The target is bleomycin hydrolase from Cyanophyceae.

Target sequence: MCEQKPVEVTKEAGDACFKKYPYLKESGEAGDSQVKIDKCYRDLGHYLRLINYCLVVGGTGPLDEWGIAGQREVYRSLNLPTGPYVAALEFTRDRGCAPRDMSAQALVEYKTYLDYVINSLS

Starting minibinder sequence: MSVREQGLRIMFDLGAEEEPEAAASEELRRAVRFLAERPDDEISMDEIKRKVELLLDIAPPRFGQ

Co-folded model of the target and the binder:
């Protein structure tokens, strides 16, 4: 389960999000739900990519400049609630869904960056 | 394996599966290979940050879109 490629981690996180919030898969508006579902999986992939960059550089710079600045306003302007993204990121953090063979030290840093994003969206 | 090397492995796997655009994916793979082929004590943190910034300029995350 938690020994997977980043895209598989993204899929598991999104699936868990929609399992907790199944009404997000049901259209509240005609044809709009699939687009929002796709955006959720894509954005989760973006967060994981930025977190991986943080592991490489050893700091939050990639998240600060590309993933957090103005983020809540982007979601608000697009009528995208942040709750599903937070739930998916919390699932990833709490279930230990991480790329394969991550060491204990790397996993601690990975979860720290997940928390950073979660707090920024909450 | 160091935390940086683990992050590089993840970036390589992500680039192999995330972007269908050949140019962005190719540039990502070249950048990851460049970083992975250098010992940690032979590449400065400034060079690492500059390369990561280049990758972000080439393939910026587009949240909510």
């Amino acid at each position: 389960m938690c020994e997977q490629k980043p895209v598989e981690v993204t899929k598991e996180a999104g699936d868990a999000c929609f399992k907790k919030y199944p009404y997000l898969k049901e259209s509240g508006e005609a044809g709009d739900s699939q687009v929002k579902i796709d955006k959720c999986y894509r954005d989760l992939g973006h967060y994981l990519r930025l977190i991986n960059y943080c592991l490489v550089v050893g700091g939050t710079g990639p998240l600060d400049e590309w993933g957090i600045a103005g983020q809540r306003e982007v979601y608000r302007s697009l009528n995208l609630p942040t709750g599903p993204y937070v739930a998916a990121l919390e699932f990833t953090r709490d279930r230990g869904c991480a790329p394969r063979d991550m060491s204990a030290q790397a996993l601690v840093e990975y979860k720290t960056y997940l928390d950073y994003v979660i707090n920024s969206l909450s | 394996m160091s935390v940086r090397e683990q992050g590089l492995r993840i970036m390589f796997d992500l680039g192999a599966e995330e972007e269908p655009e050949a140019a962005a994916s190719e540039e990502l793979r070249r950048a990851v290979r460049f970083l992975a082929e250098r010992p940690d004590d032979e590449i400065s943190m400034d060079e690492i940050k500059r390369k990561v910034e280049l990758l972000l300029d080439i393939a910026p995350p587009r949240f909510g879109q």

All structures and outcomes here are computed predictions rather than measurements, so real binding may differ.

## Mutant 1: P61S and G64K

Together, P61S and G64K ranked far worse than the starting design. In the binder's C-terminal loop, P61 had rested against target H46, L50 and W66, while G64 made backbone hydrogen bonds to target K39 and D43. The mutant could not be placed reliably on the target. Proline restricts a backbone and glycine permits unusual turns, so either edit may have disturbed the loop's shape.

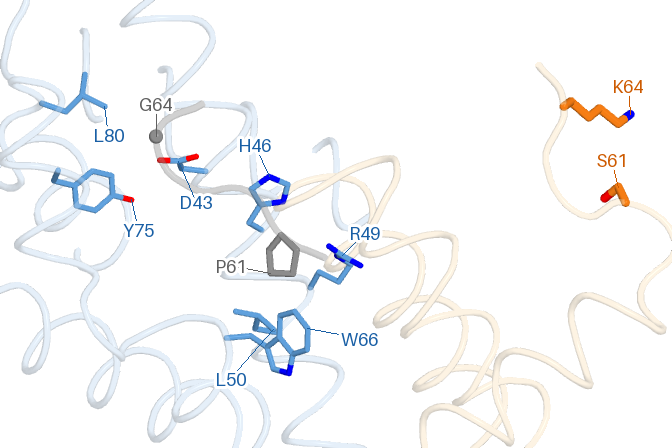
P61S and G64K laid onto the earlier pose near target D43, H46, L50 and W66, with old side chains gray, new ones orange and target residues blue. In every panel, a dashed line is a polar contact in that particular model; the discussion ignores those that don't recur across predictions.

## Mutant 2: F63T

F63T was predicted to destabilize the complex relative to the start. In the same binder loop, F63 had nestled among target D43, H46, Y47, L50, G67 and Q71. With threonine, the binder's position became uncertain. A small, polar side chain probably could not fill the space occupied by the aromatic ring.

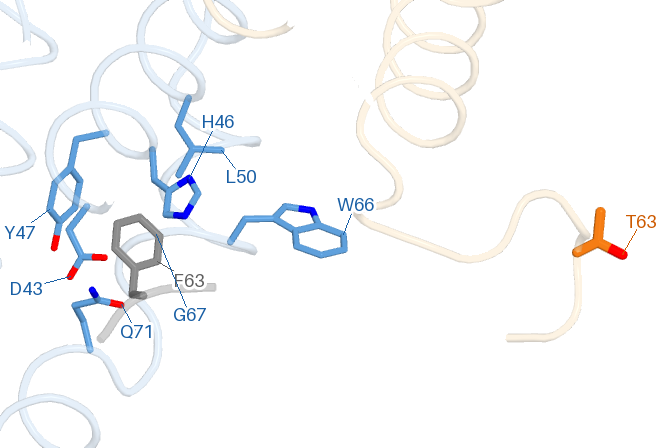
F63T laid onto the earlier pose, beside target D43, H46, Y47 and L50.

## Mutant 3: L28F and D57E

The pair L28F and D57E was expected to help greatly. On binder helix 4, D57 had only grazed target W66, whereas the longer glutamate lay against it. On helix 3, L28 had no lasting target contact, and phenylalanine just reached target Y53. Binder V52 and L55 also gained contacts with target V56 and Y53, respectively, while binder M45 left target V57.

Better packing around the target's aromatic residues may explain the gain, though neither edit was tested alone. Both were carried forward in the best design so far.

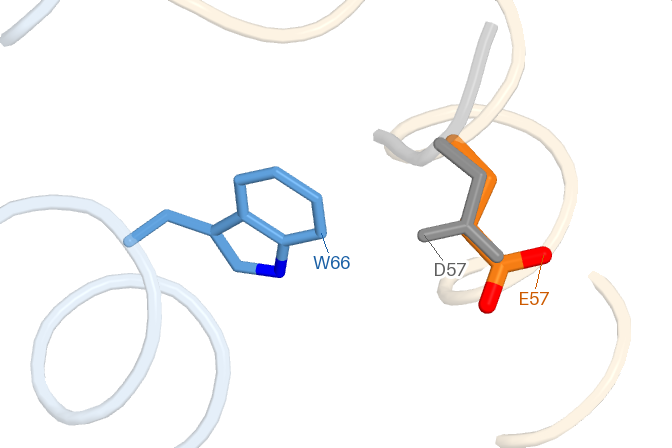
D57E beside target W66.

## Mutant 4: V3L and G15E

Adding V3L and G15E left the ranking about the same. Both sit on binder helix 1. Leucine at position 3 kept valine's contacts with target Q105 and A106 but traded target L55 for E109. G15 had merely brushed target R49, while glutamate packed against it and formed a salt bridge. Despite that charge pairing, the edits brought no net benefit and were not kept.

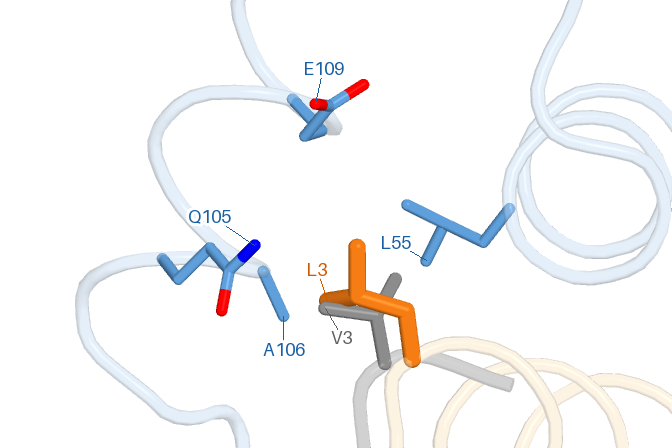
V3L with target L55, Q105, A106 and E109.

## Mutant 5: E18L

E18L was expected neither to help nor to hurt. On binder helix 1, E18 had formed a salt bridge with target R49 and hydrogen bonds with H46. Leucine gave these up but still lay against target G45 and H46, and its backbone hydrogen-bonded to target R42.

Elsewhere, binder M45 regained target V57, and binder E53 moved away from the like-charged target E65. These shifts may have offset the lost polar contacts. E18 stayed.

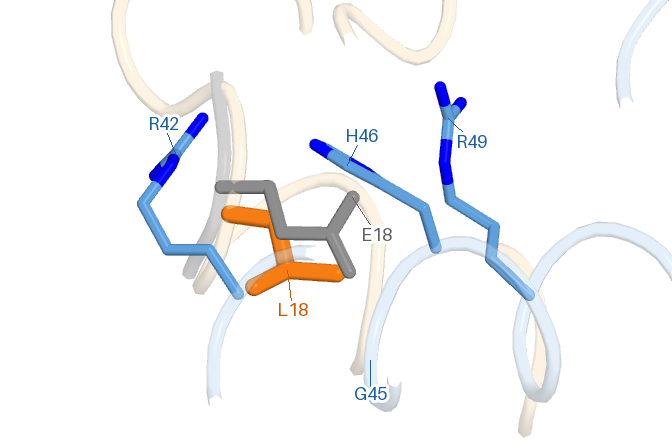
E18L among target R42, G45, H46 and R49.

## Mutant 6: M11A

M11A ranked better than the best design so far. Methionine and alanine both touched target Y53 from binder helix 1. With the shorter side chain, binder E53 gained a hydrogen bond to target W66, although binder L8 lost contact with target V56. A methyl group apparently sufficed here, and removing bulk may have let the helices settle differently. The edit was carried forward.

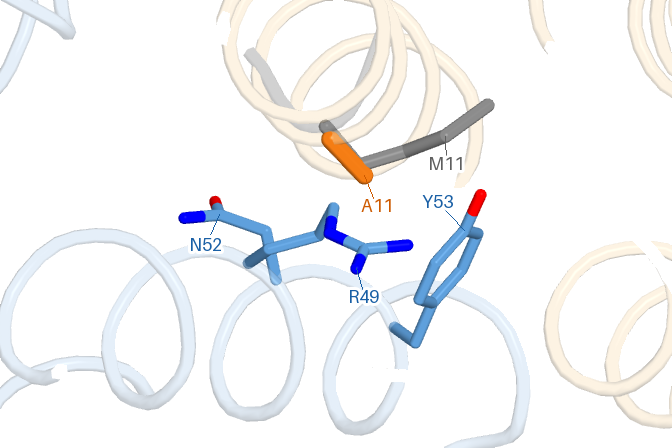
M11A near target R49, N52 and Y53.

## Mutant 7: K49L

K49L was predicted to stabilize the complex substantially. This position on binder helix 4 met target V57 before and after the edit. Leucine offers valine a wholly nonpolar partner, which plausibly suits it better than a flexible, charged lysine.

Farther away, binder R9 gained a hydrogen bond to the backbone of target R100, and binder L14 and F63 picked up target V7 and G70, respectively. K49L joined the best design so far.

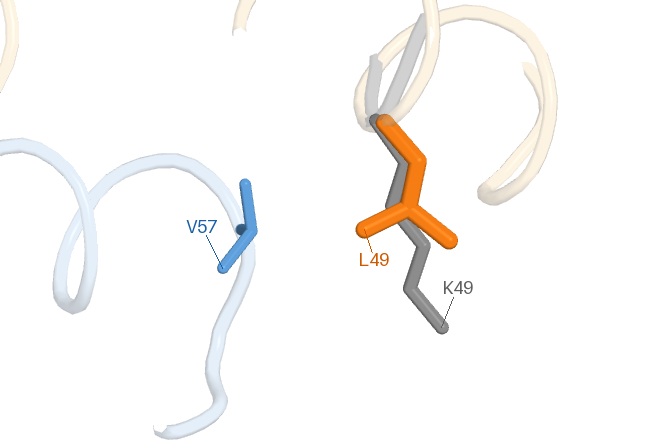
K49L next to target V57.

## Mutant 8: I10R

With I10R, the design ranked worse. From binder helix 1, I10 had fitted against target P6, N52, P99 and M102. Arginine kept these except M102. Binder A11 gained target N52, but the hydrogen bonds from binder R9 to target R100 and from binder E18 to target R42 disappeared. A long, charged side chain may fit this largely nonpolar patch poorly, and I10 was retained.

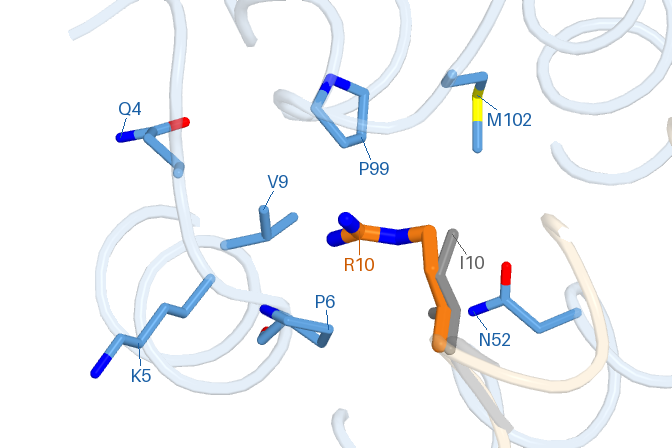
I10R with target P6, N52, P99 and M102.

## Mutant 9: L56T and P61M

Combining L56T and P61M was expected to hurt badly. On binder helix 4, threonine kept leucine's contacts with target Y53 and W66 but no longer reached L50. In the loop, methionine kept proline's contacts with target H46 and L50 but exchanged W66 for R49. Binder E18 also lost its packing against target R49 and its backbone hydrogen bond to R42.

Thinner hydrophobic packing, a looser loop or both could be responsible. Neither edit was kept.

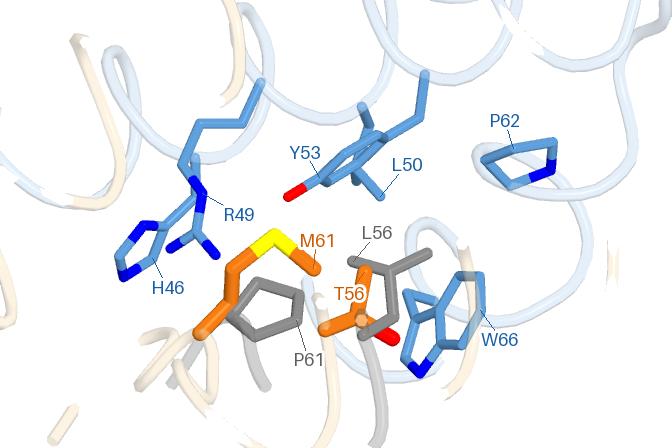
L56T and P61M among target H46, R49, L50, Y53 and W66.

## Mutant 10: A11R and I48V

A11R with I48V ranked far worse than the best design so far. Binder A11 had touched target Y53, and I48 on helix 4 had covered target V56 and V57. No dependable arrangement emerged for the mutant. Crowding by arginine would fit the earlier preference for alanine over methionine, but shortening I48 could also have cost packing, so the cause remained unresolved.

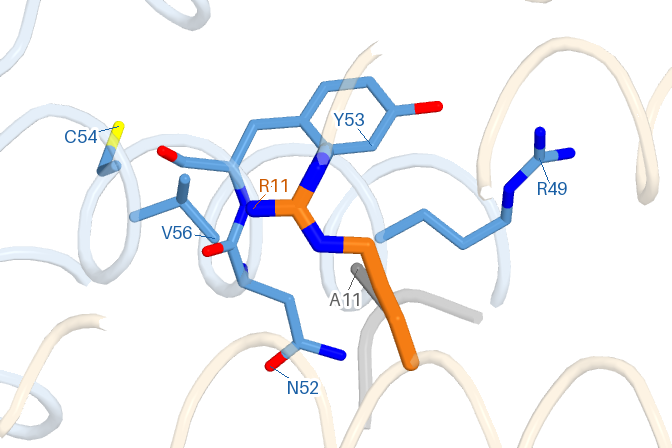
A11R near target R49, N52, Y53 and V56.

## Mutant 11: Q6Y

Q6Y was predicted to destabilize the complex severely. On binder helix 1, glutamine had hydrogen-bonded to target S103, including its backbone. Tyrosine instead leaned on target P99 and M102. Along the same helix, R9 lost its hydrogen bond to target R100, I10 lost target M102 and L14 lost target V7. The bulky ring seems to have removed a polar anchor and unsettled its neighbors, and Q6 stayed.

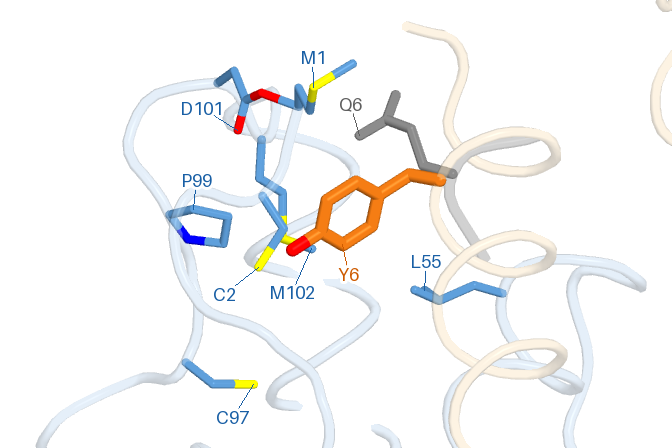
Q6Y beside target P99, D101 and M102.

## Mutant 12: I10L

I10L ranked far worse and was not kept. Leucine preserved isoleucine's contacts with target N52, P99 and M102 but missed P6. Binder L14 and E17 both came away from target V7, and binder E18 lost its backbone hydrogen bond to target R42, although binder L8 regained target V56.

Leucine matches isoleucine in size and is similarly hydrophobic, yet its setback was larger than arginine's. This suggests that the site depends on isoleucine's particular shape, with its branch next to the backbone.

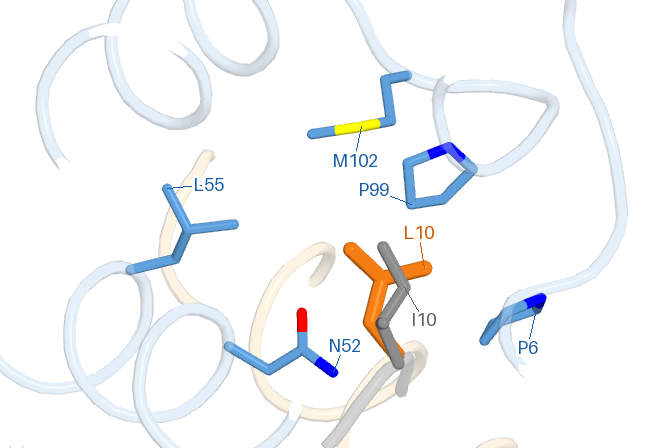
I10L among target P6, N52, P99 and M102.

## Mutant 13: F63P

F63P was expected to hurt considerably. In the best design so far, this loop phenylalanine contacted target D43, H46, Y47, L50, G70 and V74. Proline made no consistent contact with the target. Binder E18 also lost hydrogen bonds to target R42 and the H46 backbone, and binder I10 left target M102. As with threonine, losing the aromatic ring was the likely problem, perhaps compounded by proline's backbone constraint.

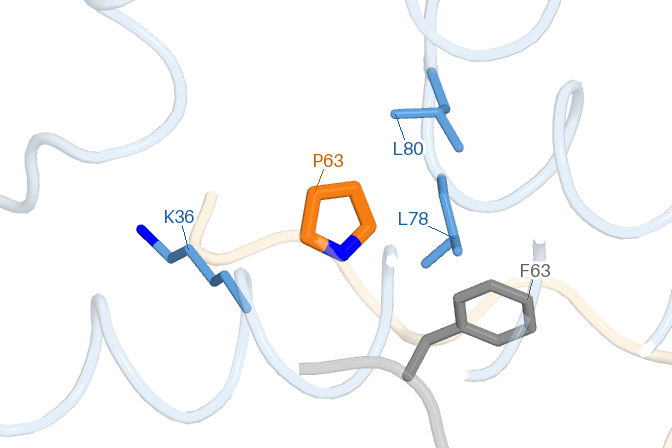
F63P with the old binder laid onto the new pose, showing target K36, L78 and L80.

## Mutant 14: G7L and L55V

The mutant carrying G7L and L55V ranked far worse than the best design so far. G7 on binder helix 1 had lightly touched target N52, L55 and V56, while the binder's own L55, on helix 4, lay against target Y53. Afterward, the binder had no trustworthy placement. Leucine may have crowded position 7, or valine may have fallen short of Y53; the pair could not separate these effects.

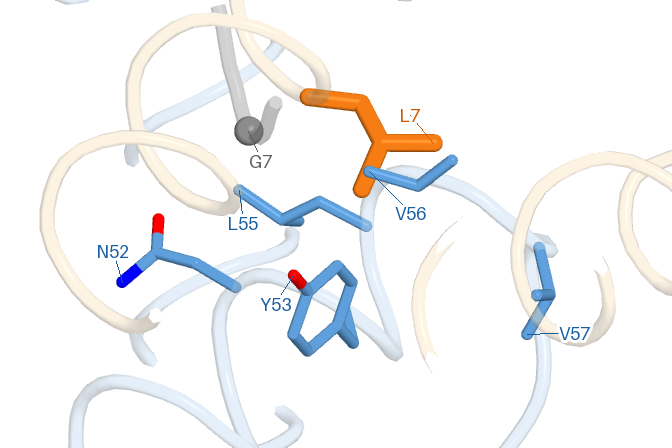
G7L laid onto the earlier pose, near target N52, L55 and V56.

## Mutant 15: L35R

A large destabilization of the complex was predicted for L35R, which was not kept. On binder helix 3, leucine had only skimmed target V56, and arginine found no steady partner. Binder E18 and E19 lost their polar links to target R42, while binder Q65 gained one, and binder R4 and L8 picked up target V56. These mixed changes do not readily explain so large an effect. The new charge may have disrupted the binder's own packing.

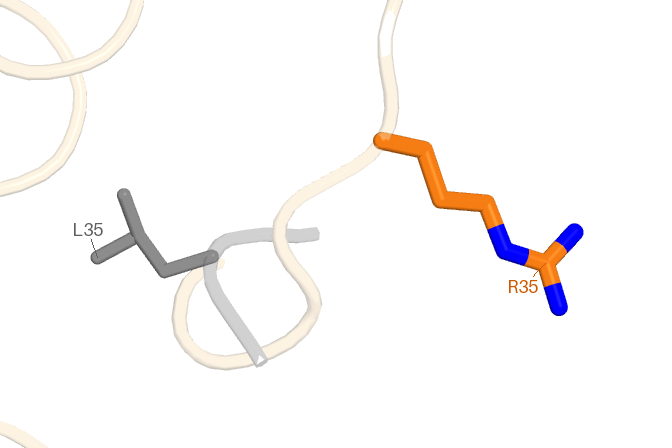
L35R with the old binder laid onto the new pose and no target residue close enough to draw.

## Mutant 16: L55A

L55A was expected to hurt greatly. Binder L55 had rested on target Y53, and with alanine there was no reliable model of how the proteins met. A methyl group probably could not replace leucine's reach and nonpolar surface. This single edit showed that the position mattered by itself, though it did not establish how much L55V had contributed earlier.

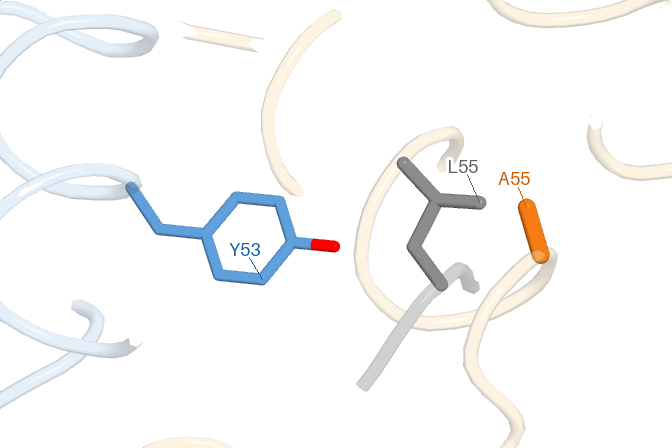
L55A laid onto the earlier pose, beside target Y53.

## Mutant 17: G7Q

G7Q ranked worse than the best design so far. Where glycine had grazed target N52, L55 and V56, glutamine pressed against target L55. Binder L8 regained target V56, but binder V3, a helical turn from the edit, lost target L55, Q105 and A106. The added side chain may have pushed the start of helix 1 away, a reading also consistent with the mutant containing G7L.

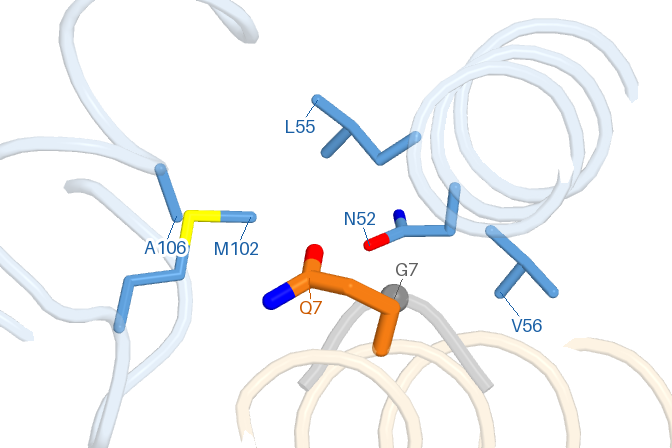
G7Q with target N52, L55, V56, M102 and A106.

## The final design

The best design overall came from mutant 7. It carried M11A, L28F, K49L and D57E, ranked far better than the start and had a confidently predicted interface.

Final sequence: MSVREQGLRIAFDLGAEEEPEAAASEEFRRAVRFLAERPDDEISMDEILRKVELLLEIAPPRFGQ

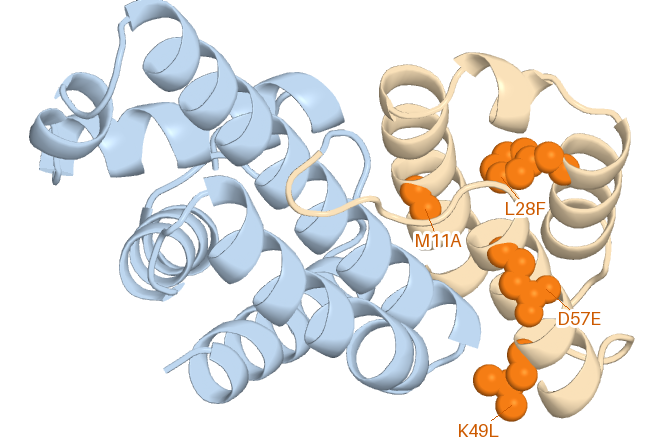
The whole final complex, with the target pale blue, the binder pale orange and the side chains changed by M11A, L28F, K49L and D57E as orange spheres.

## What this target wants from a binder

On binder helix 1, the predictions favored a close fit: glutamine at 6 to hydrogen-bond with target S103, isoleucine at 10 against target P6, P99 and M102, and small residues at 7 and 11. Salt bridges to target R49 seemed less decisive, since mutants that added or removed one ranked about the same.

On helix 4, they favored nonpolar side chains over target Y53, V56, V57 and W66, especially leucines at binder positions 49 and 55. Binder I48, V52 and L56 completed that surface, while F28 on helix 3 and E57 were supported only as a pair. The C-terminal loop fared best with phenylalanine at 63 against target H46, Y47 and L50. Binder P61 and G64 also looked worth preserving, although neither was edited alone.

The predictions argued against bulk at binder positions 6 and 7, arginine at 10 or 35, and trimming L55 or F63. At position 10, they disfavored even the conservative change to leucine.